# Designing a minibinder for a winged helix-turn-helix protein

The target is a winged helix-turn-helix domain-containing protein from Alphaproteobacteria, possibly just one domain of it. Its site is mostly helical and rich in arginine, with a glutamate, a serine and several nonpolar side chains nearby.

Target sequence: MPTERLSMRRVREILRLIRDADMPARAVARQLGVAASTVRETVRRFEASGMEWPLPAALNDTALEIP

Starting binder, 92 residues: MSEEEERRLVEMLSPEERRRYEEIARLQDRLDDRPDPEALRRLREAIERFKREFKSPAAIPLLEQFLGDYEYFADKVRERLERERRRRGGGQ

Predicted structure:
């Protein structure tokens, strides 16, 4: 089953809430109106990408616009 | 999947399937609070039971989410155990 793609703005917000605010995934899901598994899949994809958190300030604009 | 789409799928489950979904959700909440190996094992078992017993087509996308969720929590349990070993055995 294909996973629904989130906008990069939404992905960045998920990661901030998980990594910086230390929120559980279900709480993040409720705040953003997505299924909790979508939050968890987003985190897994980021961790698999090899990118470090927090993102460099130069990457806060459009640097995360990867299809 | 949106939260609303997930709610619609859950509403289409039989009462028995919904009880299993809710058992899984409670284990996920426990793992979100504290990722421990026993809760992970129970989560795997609950998902396997859901997989074996579902009849509703709505259960299929929920099962696919649960399988991904299991991998997420397995990673978090592993990370916590590695962090605890470093503190107790390797950090000195």
């Amino acid at each position: 089953m294909p996973t629904e793609r989130l906008s990069m703005r939404r992905v960045r917000e998920i990661l901030r809430l998980i990594r910086d605010a230390d929120m559980p995934a279900r709480a993040v899901a409720r705040q953003l109106g997505v299924a909790a598994s979508t939050v968890r899949e987003t985190v897994r994809r980021f961790e698999a990408s090899g990118m470090e958190w927090p993102l460099p300030a130069a990457l806060n604009d459009t640097a995360l616009e990867i299809p | 999947m949106s939260e609303e789409e997930e709610r619609r799928l859950v509403e289409m489950l039989s009462p028995e399937e919904r009880r299993r979904y809710e058992e899984i959700a409670r284990l996920q909440d426990r793992l979100d609070d504290r990722p421990d190996p026993e809760a992970l094992r129970r989560l795997r078992e609950a998902i396997e039971r859901f997989k074996r017993e579902f009849k509703s087509p709505a259960a299929i996308p929920l099962l696919e989410q649960f399988l991904g969720d299991y991998e997420y929590f397995a990673d978090k349990v592993r990370e916590r155990l590695e962090r605890e070993r470093r503190r107790r055995g390797g950090g000195q």

The binder initially meets the target through its N-terminal end and helices 2 and 4. Each variant is made from the best design so far and compared with it. All structures and outcomes here are computed, and none is measured by experiment.

## 1. Position 73

Is binding tighter or looser with leucine in place of the binder's Phe73? Looser, the prediction says. Phe73, on helix 4, rests against target Arg40, and with leucine the binder has no reliable placement. A flat ring probably supports the arginine better than a smaller, branched side chain does. We keep the starting design.

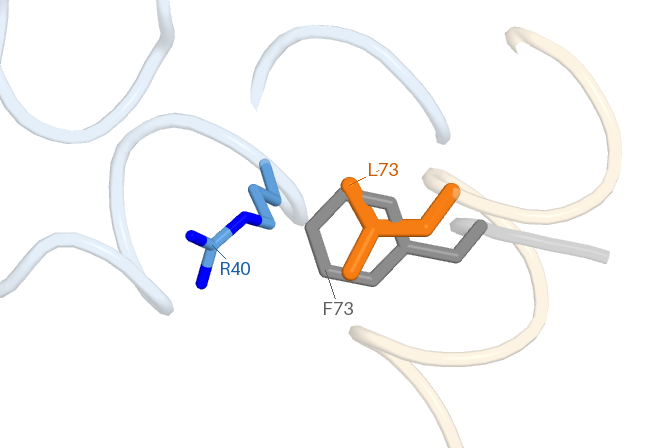
Leucine in place of Phe73 near target Arg40, with the old side chain gray, the new one orange and target residues blue. Dashes in these pictures mark polar contacts in a single prediction; some don't hold up in repeat predictions, and the text doesn't count them.

## 2. Positions 5 and 64

Is it bad news to give the binder methionine in place of Glu5 and tyrosine in place of Glu64? Yes, predicted binding suffers. Neither glutamate, on helices 1 and 4 respectively, holds a steady contact, yet the variant yields no dependable complex. The contacts do not explain this, though losing negative charge may matter near so many arginines. Both glutamates stay.

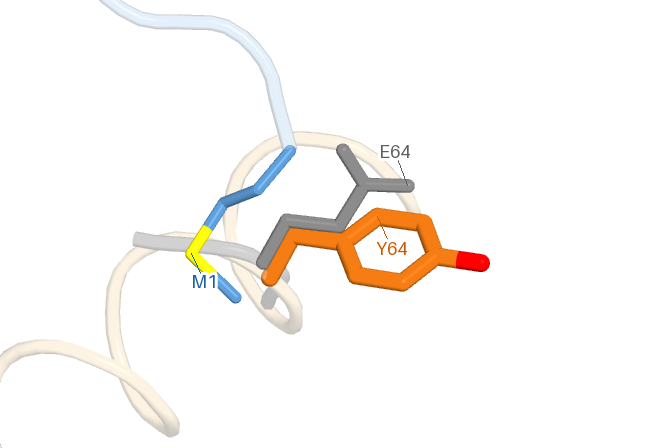
Tyrosine in place of Glu64, shown with the target's Met1.

## 3. Positions 1 and 75

If the binder carried leucine in place of Met1 and proline in place of Asp75, would binding strengthen? No, it is predicted to weaken. The terminal Met1 lies against target Ala35 and makes backbone hydrogen bonds with Ala35 and Thr38, while Asp75 has no steady partner. The variant cannot be placed with confidence. Proline may disrupt helix 4, but either substitution could be responsible, and we keep neither.

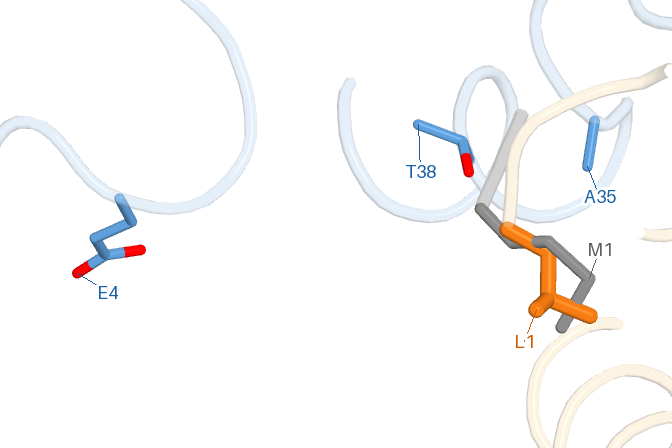
Leucine in place of the binder's Met1, with target Glu4, Ala35 and Thr38.

## 4. Position 5

Does aspartate in place of the binder's Glu5 leave binding unchanged? Yes, predicted binding is about the same. This helix 1 side chain gets shorter and keeps its charge, and neither version steadily engages the target. The starting design stands.

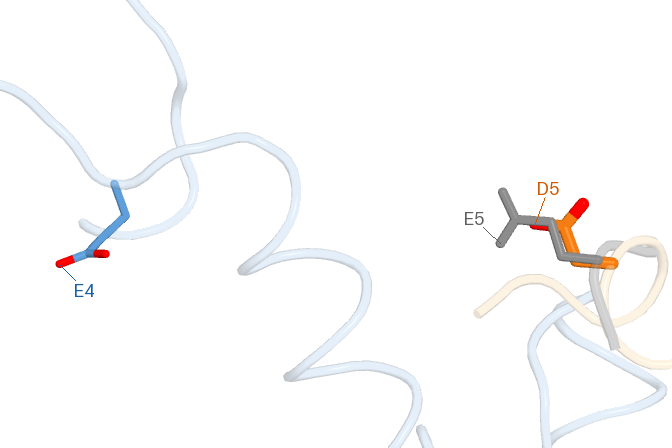
Aspartate in place of Glu5, with the target's Glu4.

## 5. Positions 3 and 76

Does the binder gain anything from lysine in place of Glu3 and arginine in place of Lys76? Yes, a large predicted benefit, making this the best design so far. On helix 1, Glu3 touches target Gly33 and Val34, with a backbone hydrogen bond to Gly33; Lys3 instead lies against Val34 and Ala35. On helix 4, Arg76 preserves the salt bridge to target Glu47, despite approaching the positive Arg19.

Elsewhere, binder Asp32 gains a hydrogen bond to the backbone of target Ala25, binder Tyr72 reaches that alanine too, and binder Asp33 pairs with target Arg26. Binder Met1 and Asp69 lose touch with target Ala35 and Ser37, respectively. Better seating around Ala25 and Arg26 may explain the gain, but we cannot credit either substitution alone.

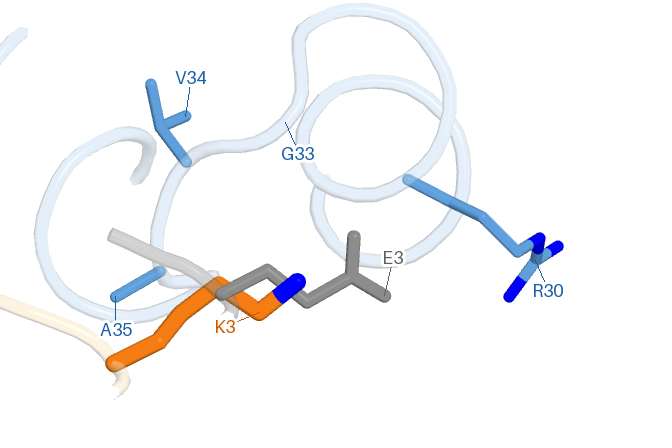
Lysine in place of Glu3, with target Arg30, Gly33, Val34 and Ala35.

## 6. Positions 32, 75 and 79

True or false: the binder improves with glutamate in place of Asp32, tyrosine in place of Asp75 and alanine in place of Glu79? False; predicted binding is far weaker. On helix 2, Glu32 retains the links to target Ala25 and Arg40 but trades contact with Pro24 for Arg26. On helix 4, Tyr75 reaches target Arg19, Val43 and Glu47, while Ala79 gives up a salt bridge to Arg19. The new contacts apparently fail to make up for what is disturbed, and we discard all three substitutions.

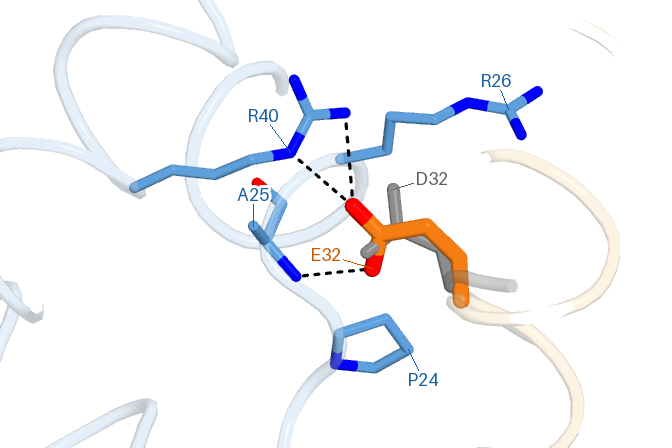
Glutamate in place of Asp32, with target Pro24, Ala25, Arg26 and Arg40.

## 7. Positions 72 and 79

Tighter or looser, with methionine in place of Tyr72 and threonine in place of Glu79 on the binder's helix 4? Much looser, by prediction. Tyr72 nestles among target Ala25, Arg40, Val43 and Arg44, and Glu79 pairs with target Arg19. The variant finds no convincing position. Flexible methionine may be a poor replacement for a broad ring, though threonine could share the blame. Neither goes forward.

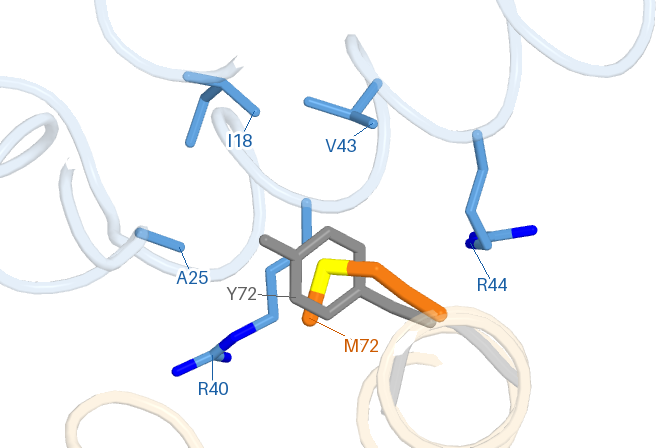
Methionine in place of Tyr72, overlaid on the earlier pose, with target Ile18, Ala25, Arg40, Val43 and Arg44.

## 8. Position 32

Is valine in place of the binder's Asp32 bad news? Yes, predicted binding suffers badly. Asp32 touches target Pro24, accepts a hydrogen bond from the Ala25 backbone and forms a salt bridge with Arg40. Valine can make neither polar interaction, which probably explains why no trustworthy complex emerges. Asp32 stays.

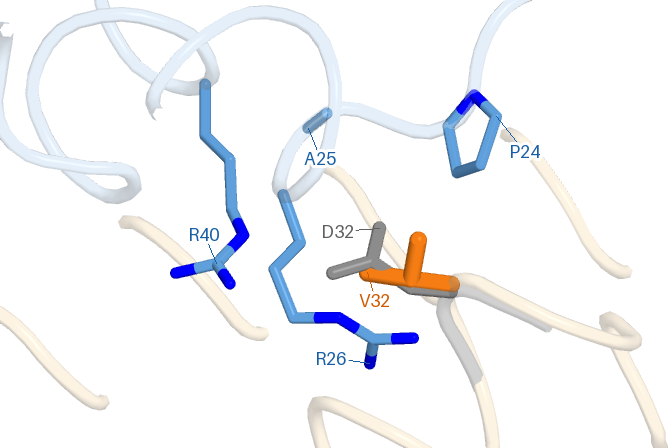
Valine in place of Asp32, overlaid on the earlier pose, with target Pro24, Ala25, Arg26 and Arg40.

## 9. Position 2

If the binder carried leucine in place of Ser2, would it hold more strongly? No, modelled binding weakens instead. Ser2, in the N-terminal loop, only grazes target Glu4 and Ala35, and leucine grazes just Ala35. Such faint contacts do not explain the loss. We keep serine.

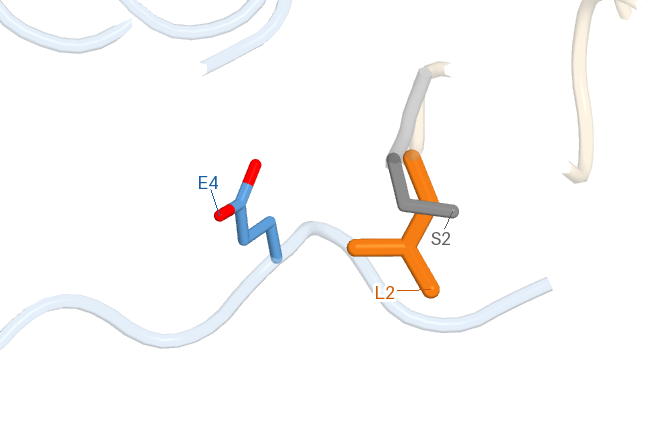
Leucine in place of Ser2, with the target's Glu4.

## 10. Positions 3 and 33

Is binding unchanged when the binder has glutamate in place of Lys3 and glutamate in place of Asp33? No, predicted binding drops sharply. Back at glutamate, position 3 merely brushes target Val34 and Ala35. On helix 2, Glu33 loses the salt bridge to target Arg26 despite keeping its charge, which suggests that length matters here. The effects cannot be separated, and both substitutions are dropped.

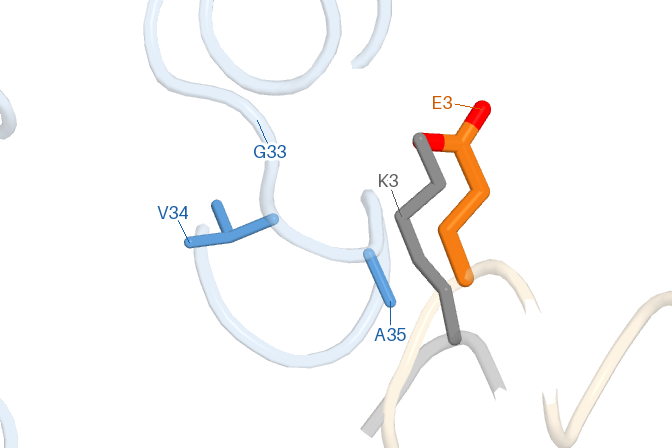
Glutamate in place of Lys3, with target Gly33, Val34 and Ala35.

## 11. Positions 3, 33 and 72

Any benefit to the binder from phenylalanine in place of Lys3, tyrosine in place of Asp33 and glutamine in place of Tyr72? None; together they are a large predicted liability. The binder shifts. Phe3 meets target Arg30, Tyr33 meets target Asp22 instead of pairing with Arg26, and Gln72 exchanges the ring's broad contact for a hydrogen bond to the backbone of target Ser37. Losing anchors on both helices 2 and 4 may unseat the binder. Nothing carries forward.

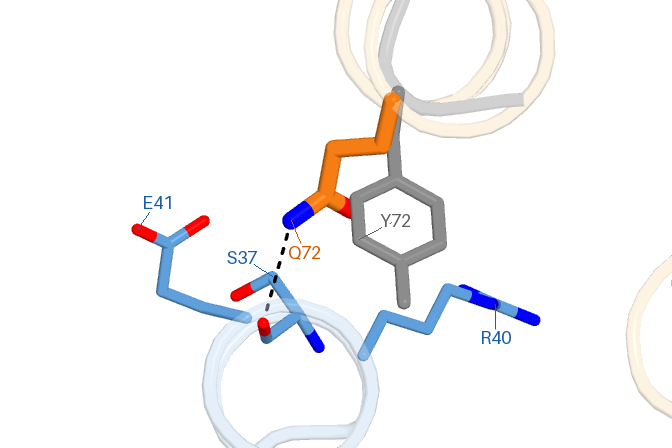
Glutamine in place of Tyr72, with the old binder overlaid on the new pose, near target Ser37, Arg40 and Glu41.

## 12. Position 29

True or false: threonine in place of the binder's Asp29 strengthens binding? False; predicted binding is essentially unchanged. On helix 2, threonine still leans on target Arg26 but loses the salt bridge and backbone hydrogen bond. Charge seems dispensable here, perhaps because binder Asp33 also pairs with that arginine. The best design so far is unaltered.

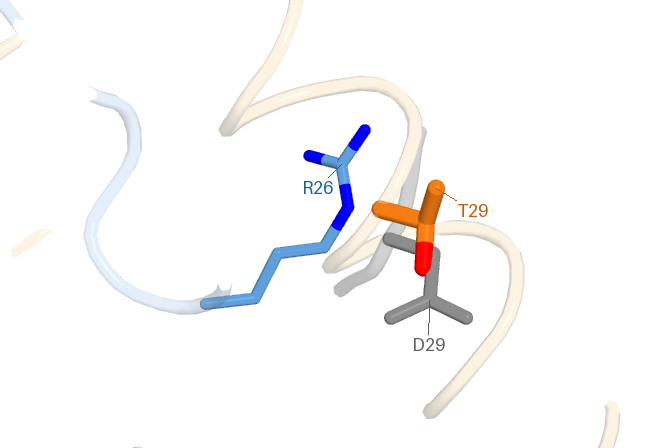
Threonine in place of Asp29, with target Arg26.

## 13. Positions 68 and 75

Does the binder hold tighter or looser with asparagine in place of both Gly68 and Asp75? Neither, really, in the prediction. On helix 4, Asn68 hydrogen bonds to target Arg44, which glycine hardly reaches, and Asn75 turns a like-charge encounter with target Glu47 into a hydrogen bond. But binder Tyr72 loses contact with Arg44, so gains and losses may cancel. We adopt neither.

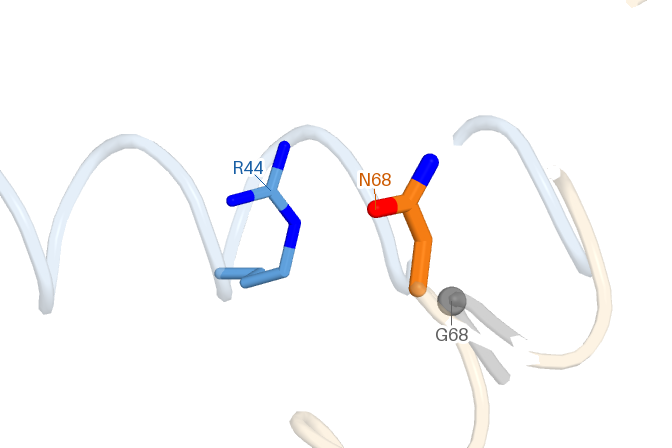
Asparagine in place of Gly68, with target Arg44.

## 14. Positions 3 and 32

Are leucine in place of Lys3 and tyrosine in place of Asp32 bad news for the binder? Yes, computed binding suffers greatly. Lys3 lies along target Val34 and Ala35, while Asp32 links target Ala25 and Arg40; the variant has no credible docked arrangement. Losing the small acid is a plausible cause, given the valine result, although Leu3 may contribute. Both are set aside.

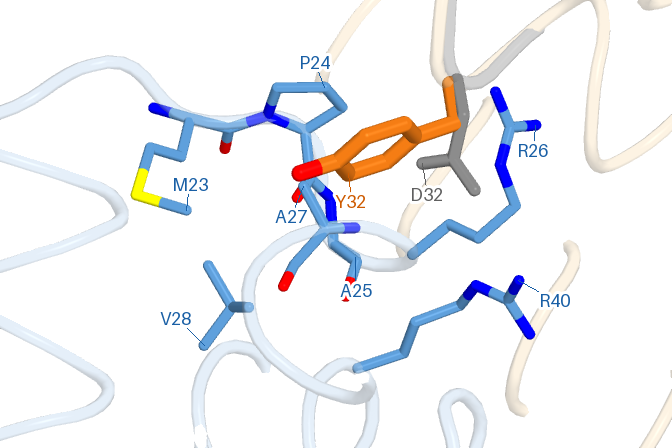
Tyrosine in place of Asp32, overlaid on the earlier pose, with target Met23 through Val28 and Arg40.

## 15. Position 29

If the binder carried glutamate in place of Asp29, would binding get stronger? No, it is expected to stay about the same. Glu29 keeps the close contact and backbone hydrogen bond with target Arg26 but loses the salt bridge, again suggesting that this charge pair adds little. The substitution is not retained.

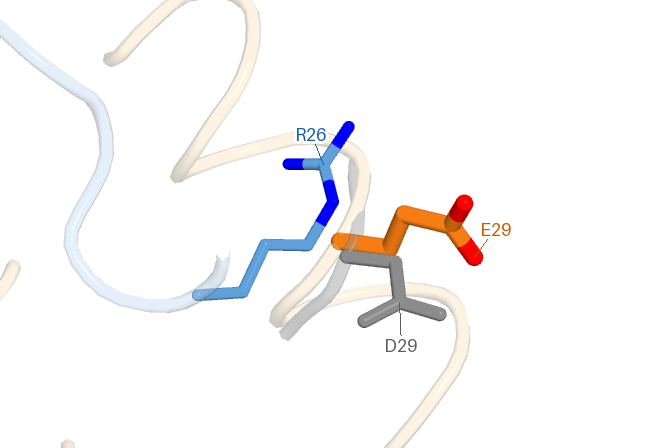
Glutamate in place of Asp29, with target Arg26.

## 16. Position 75

Does glutamate in place of the binder's Asp75 leave binding unchanged? No, predicted binding goes up, and this becomes the best design so far. Asp75 sits near the likewise negative target Glu47, whereas Glu75 scarcely meets it. The longer side chain may ease repulsion. That is at most a partial explanation, since removing the charge with Asn75, alongside Asn68, brings no gain.

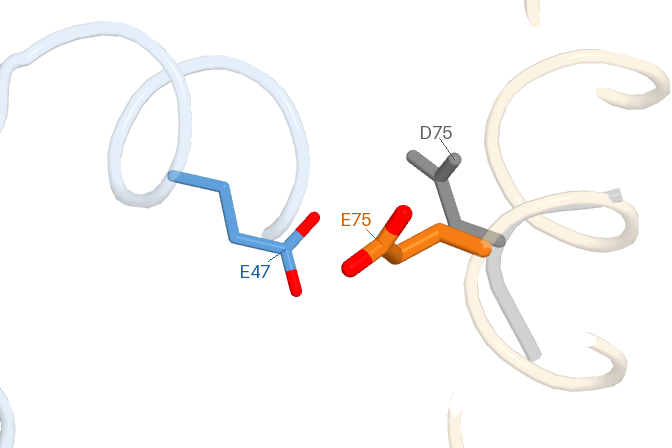
Glutamate in place of Asp75, with target Glu47.

## 17. Positions 71 and 76

Any benefit from arginine in place of Glu71 and leucine in place of Arg76 on the binder's helix 4? None; the predicted cost is large. Glu71 forms a salt bridge with target Arg44, where Arg71 sets positive against positive. Leu76 abandons the salt bridge to target Glu47. Both changes plausibly spoil the charge match, and we keep neither.

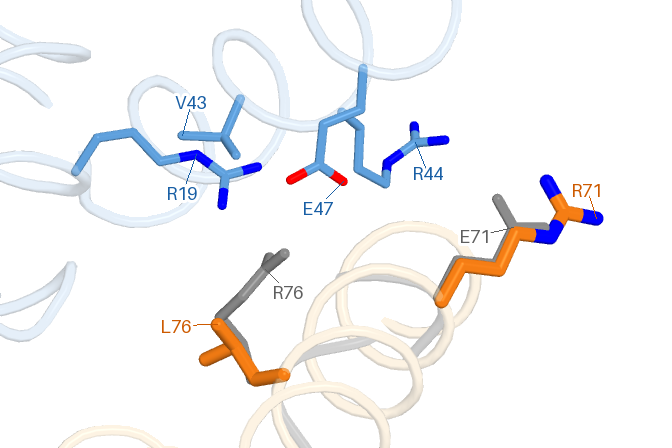
Leucine in place of Arg76 and arginine in place of Glu71, with target Arg19, Val43, Arg44 and Glu47.

## 18. Positions 28, 29 and 79

True or false: the binder gains from isoleucine in place of Gln28, asparagine in place of Asp29 and methionine in place of Glu79? True, predicted binding improves, and all three join the best design so far. On helix 2, position 28 only skims target Arg40 either way, and Asn29 keeps its hold on target Arg26 without the salt bridge. On helix 4, Met79 rests against target Arg19, giving up a salt bridge but removing a negative charge near Glu47.

Meanwhile, binder Asp32 switches its salt bridge from target Arg40 to Arg26, binder Met1 gains a backbone hydrogen bond to target Ser37, and binder Lys3 leaves target Val34 and Ala35. Reduced repulsion may help, but no substitution is tested alone.

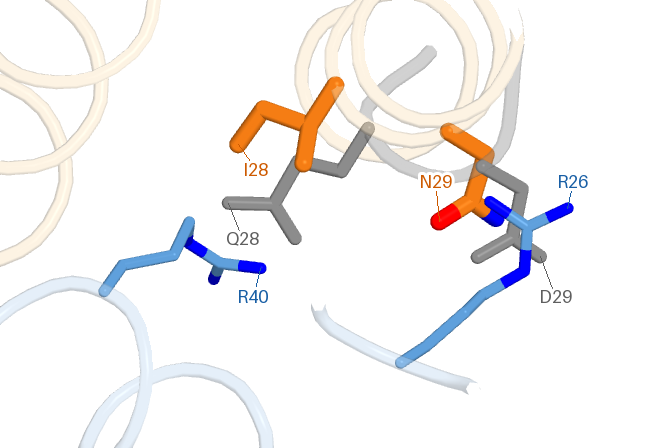
Asparagine in place of Asp29 and isoleucine in place of Gln28, with target Arg26 and Arg40.

## 19. Position 76

Tighter or looser with glutamine in place of the binder's Arg76? Looser, as modelled. Neutral glutamine only brushes target Val43 and Glu47, so the lost salt bridge to Glu47 is the likely cause. Binder Lys3 returns to target Val34 and Ala35 without making up the difference. Arg76 stays.

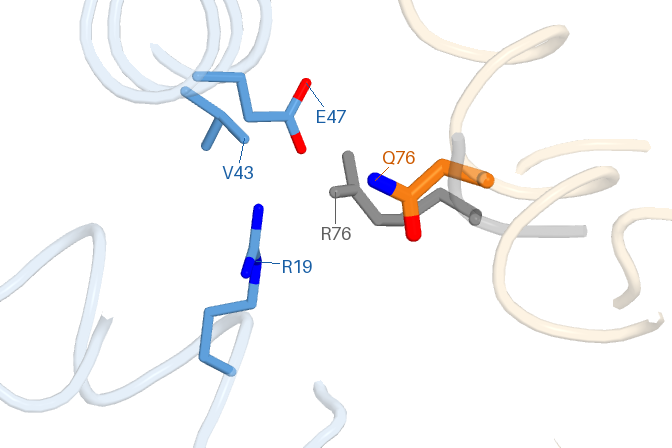
Glutamine in place of Arg76, with target Arg19, Val43 and Glu47.

## What this target wants from a binder

The best design overall is variant 18, predicted to bind far better than the start. It carries Lys3, Ile28, Asn29, Glu75, Arg76 and Met79.

Final sequence: MSKEEERRLVEMLSPEERRRYEEIARLINRLDDRPDPEALRRLREAIERFKREFKSPAAIPLLEQFLGDYEYFAERVRMRLERERRRRGGGQ

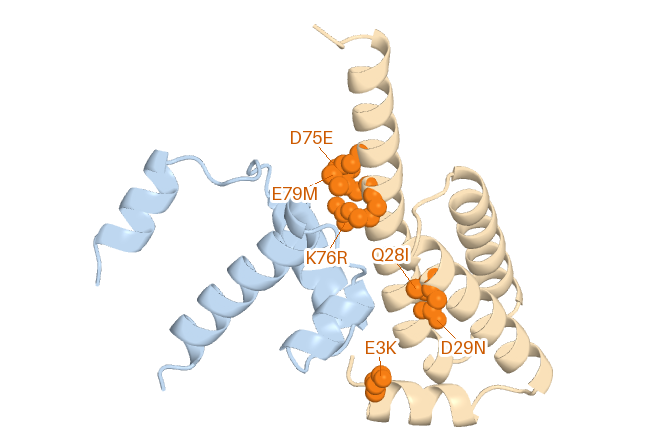
The final complex, with the target pale blue, the binder pale orange and side chains that differ from the start as orange spheres.

On binder helix 2, the predictions favor short acids: Asp32 against the backbone of target Ala25 and Arg26, and both Asp32 and Asp33 paired with Arg26. Position 29 touches the same arginine but needs no charge.

On helix 4, they favor aromatic rings at 72 and 73 around target Arg40, which also pairs with binder Asp69, a position never varied. They favor a positive side chain at 76 for target Glu47, and glutamate over aspartate at 75. Methionine at 79 appears to suit target Arg19, and an acid at 71 to suit target Arg44. The evidence for positions 33, 71, 72 and 79 comes only from combined substitutions.

The predictions argue against replacing Asp32, removing either ring or neutralizing position 76. They also caution against trusting a new hydrogen bond without asking what it displaces.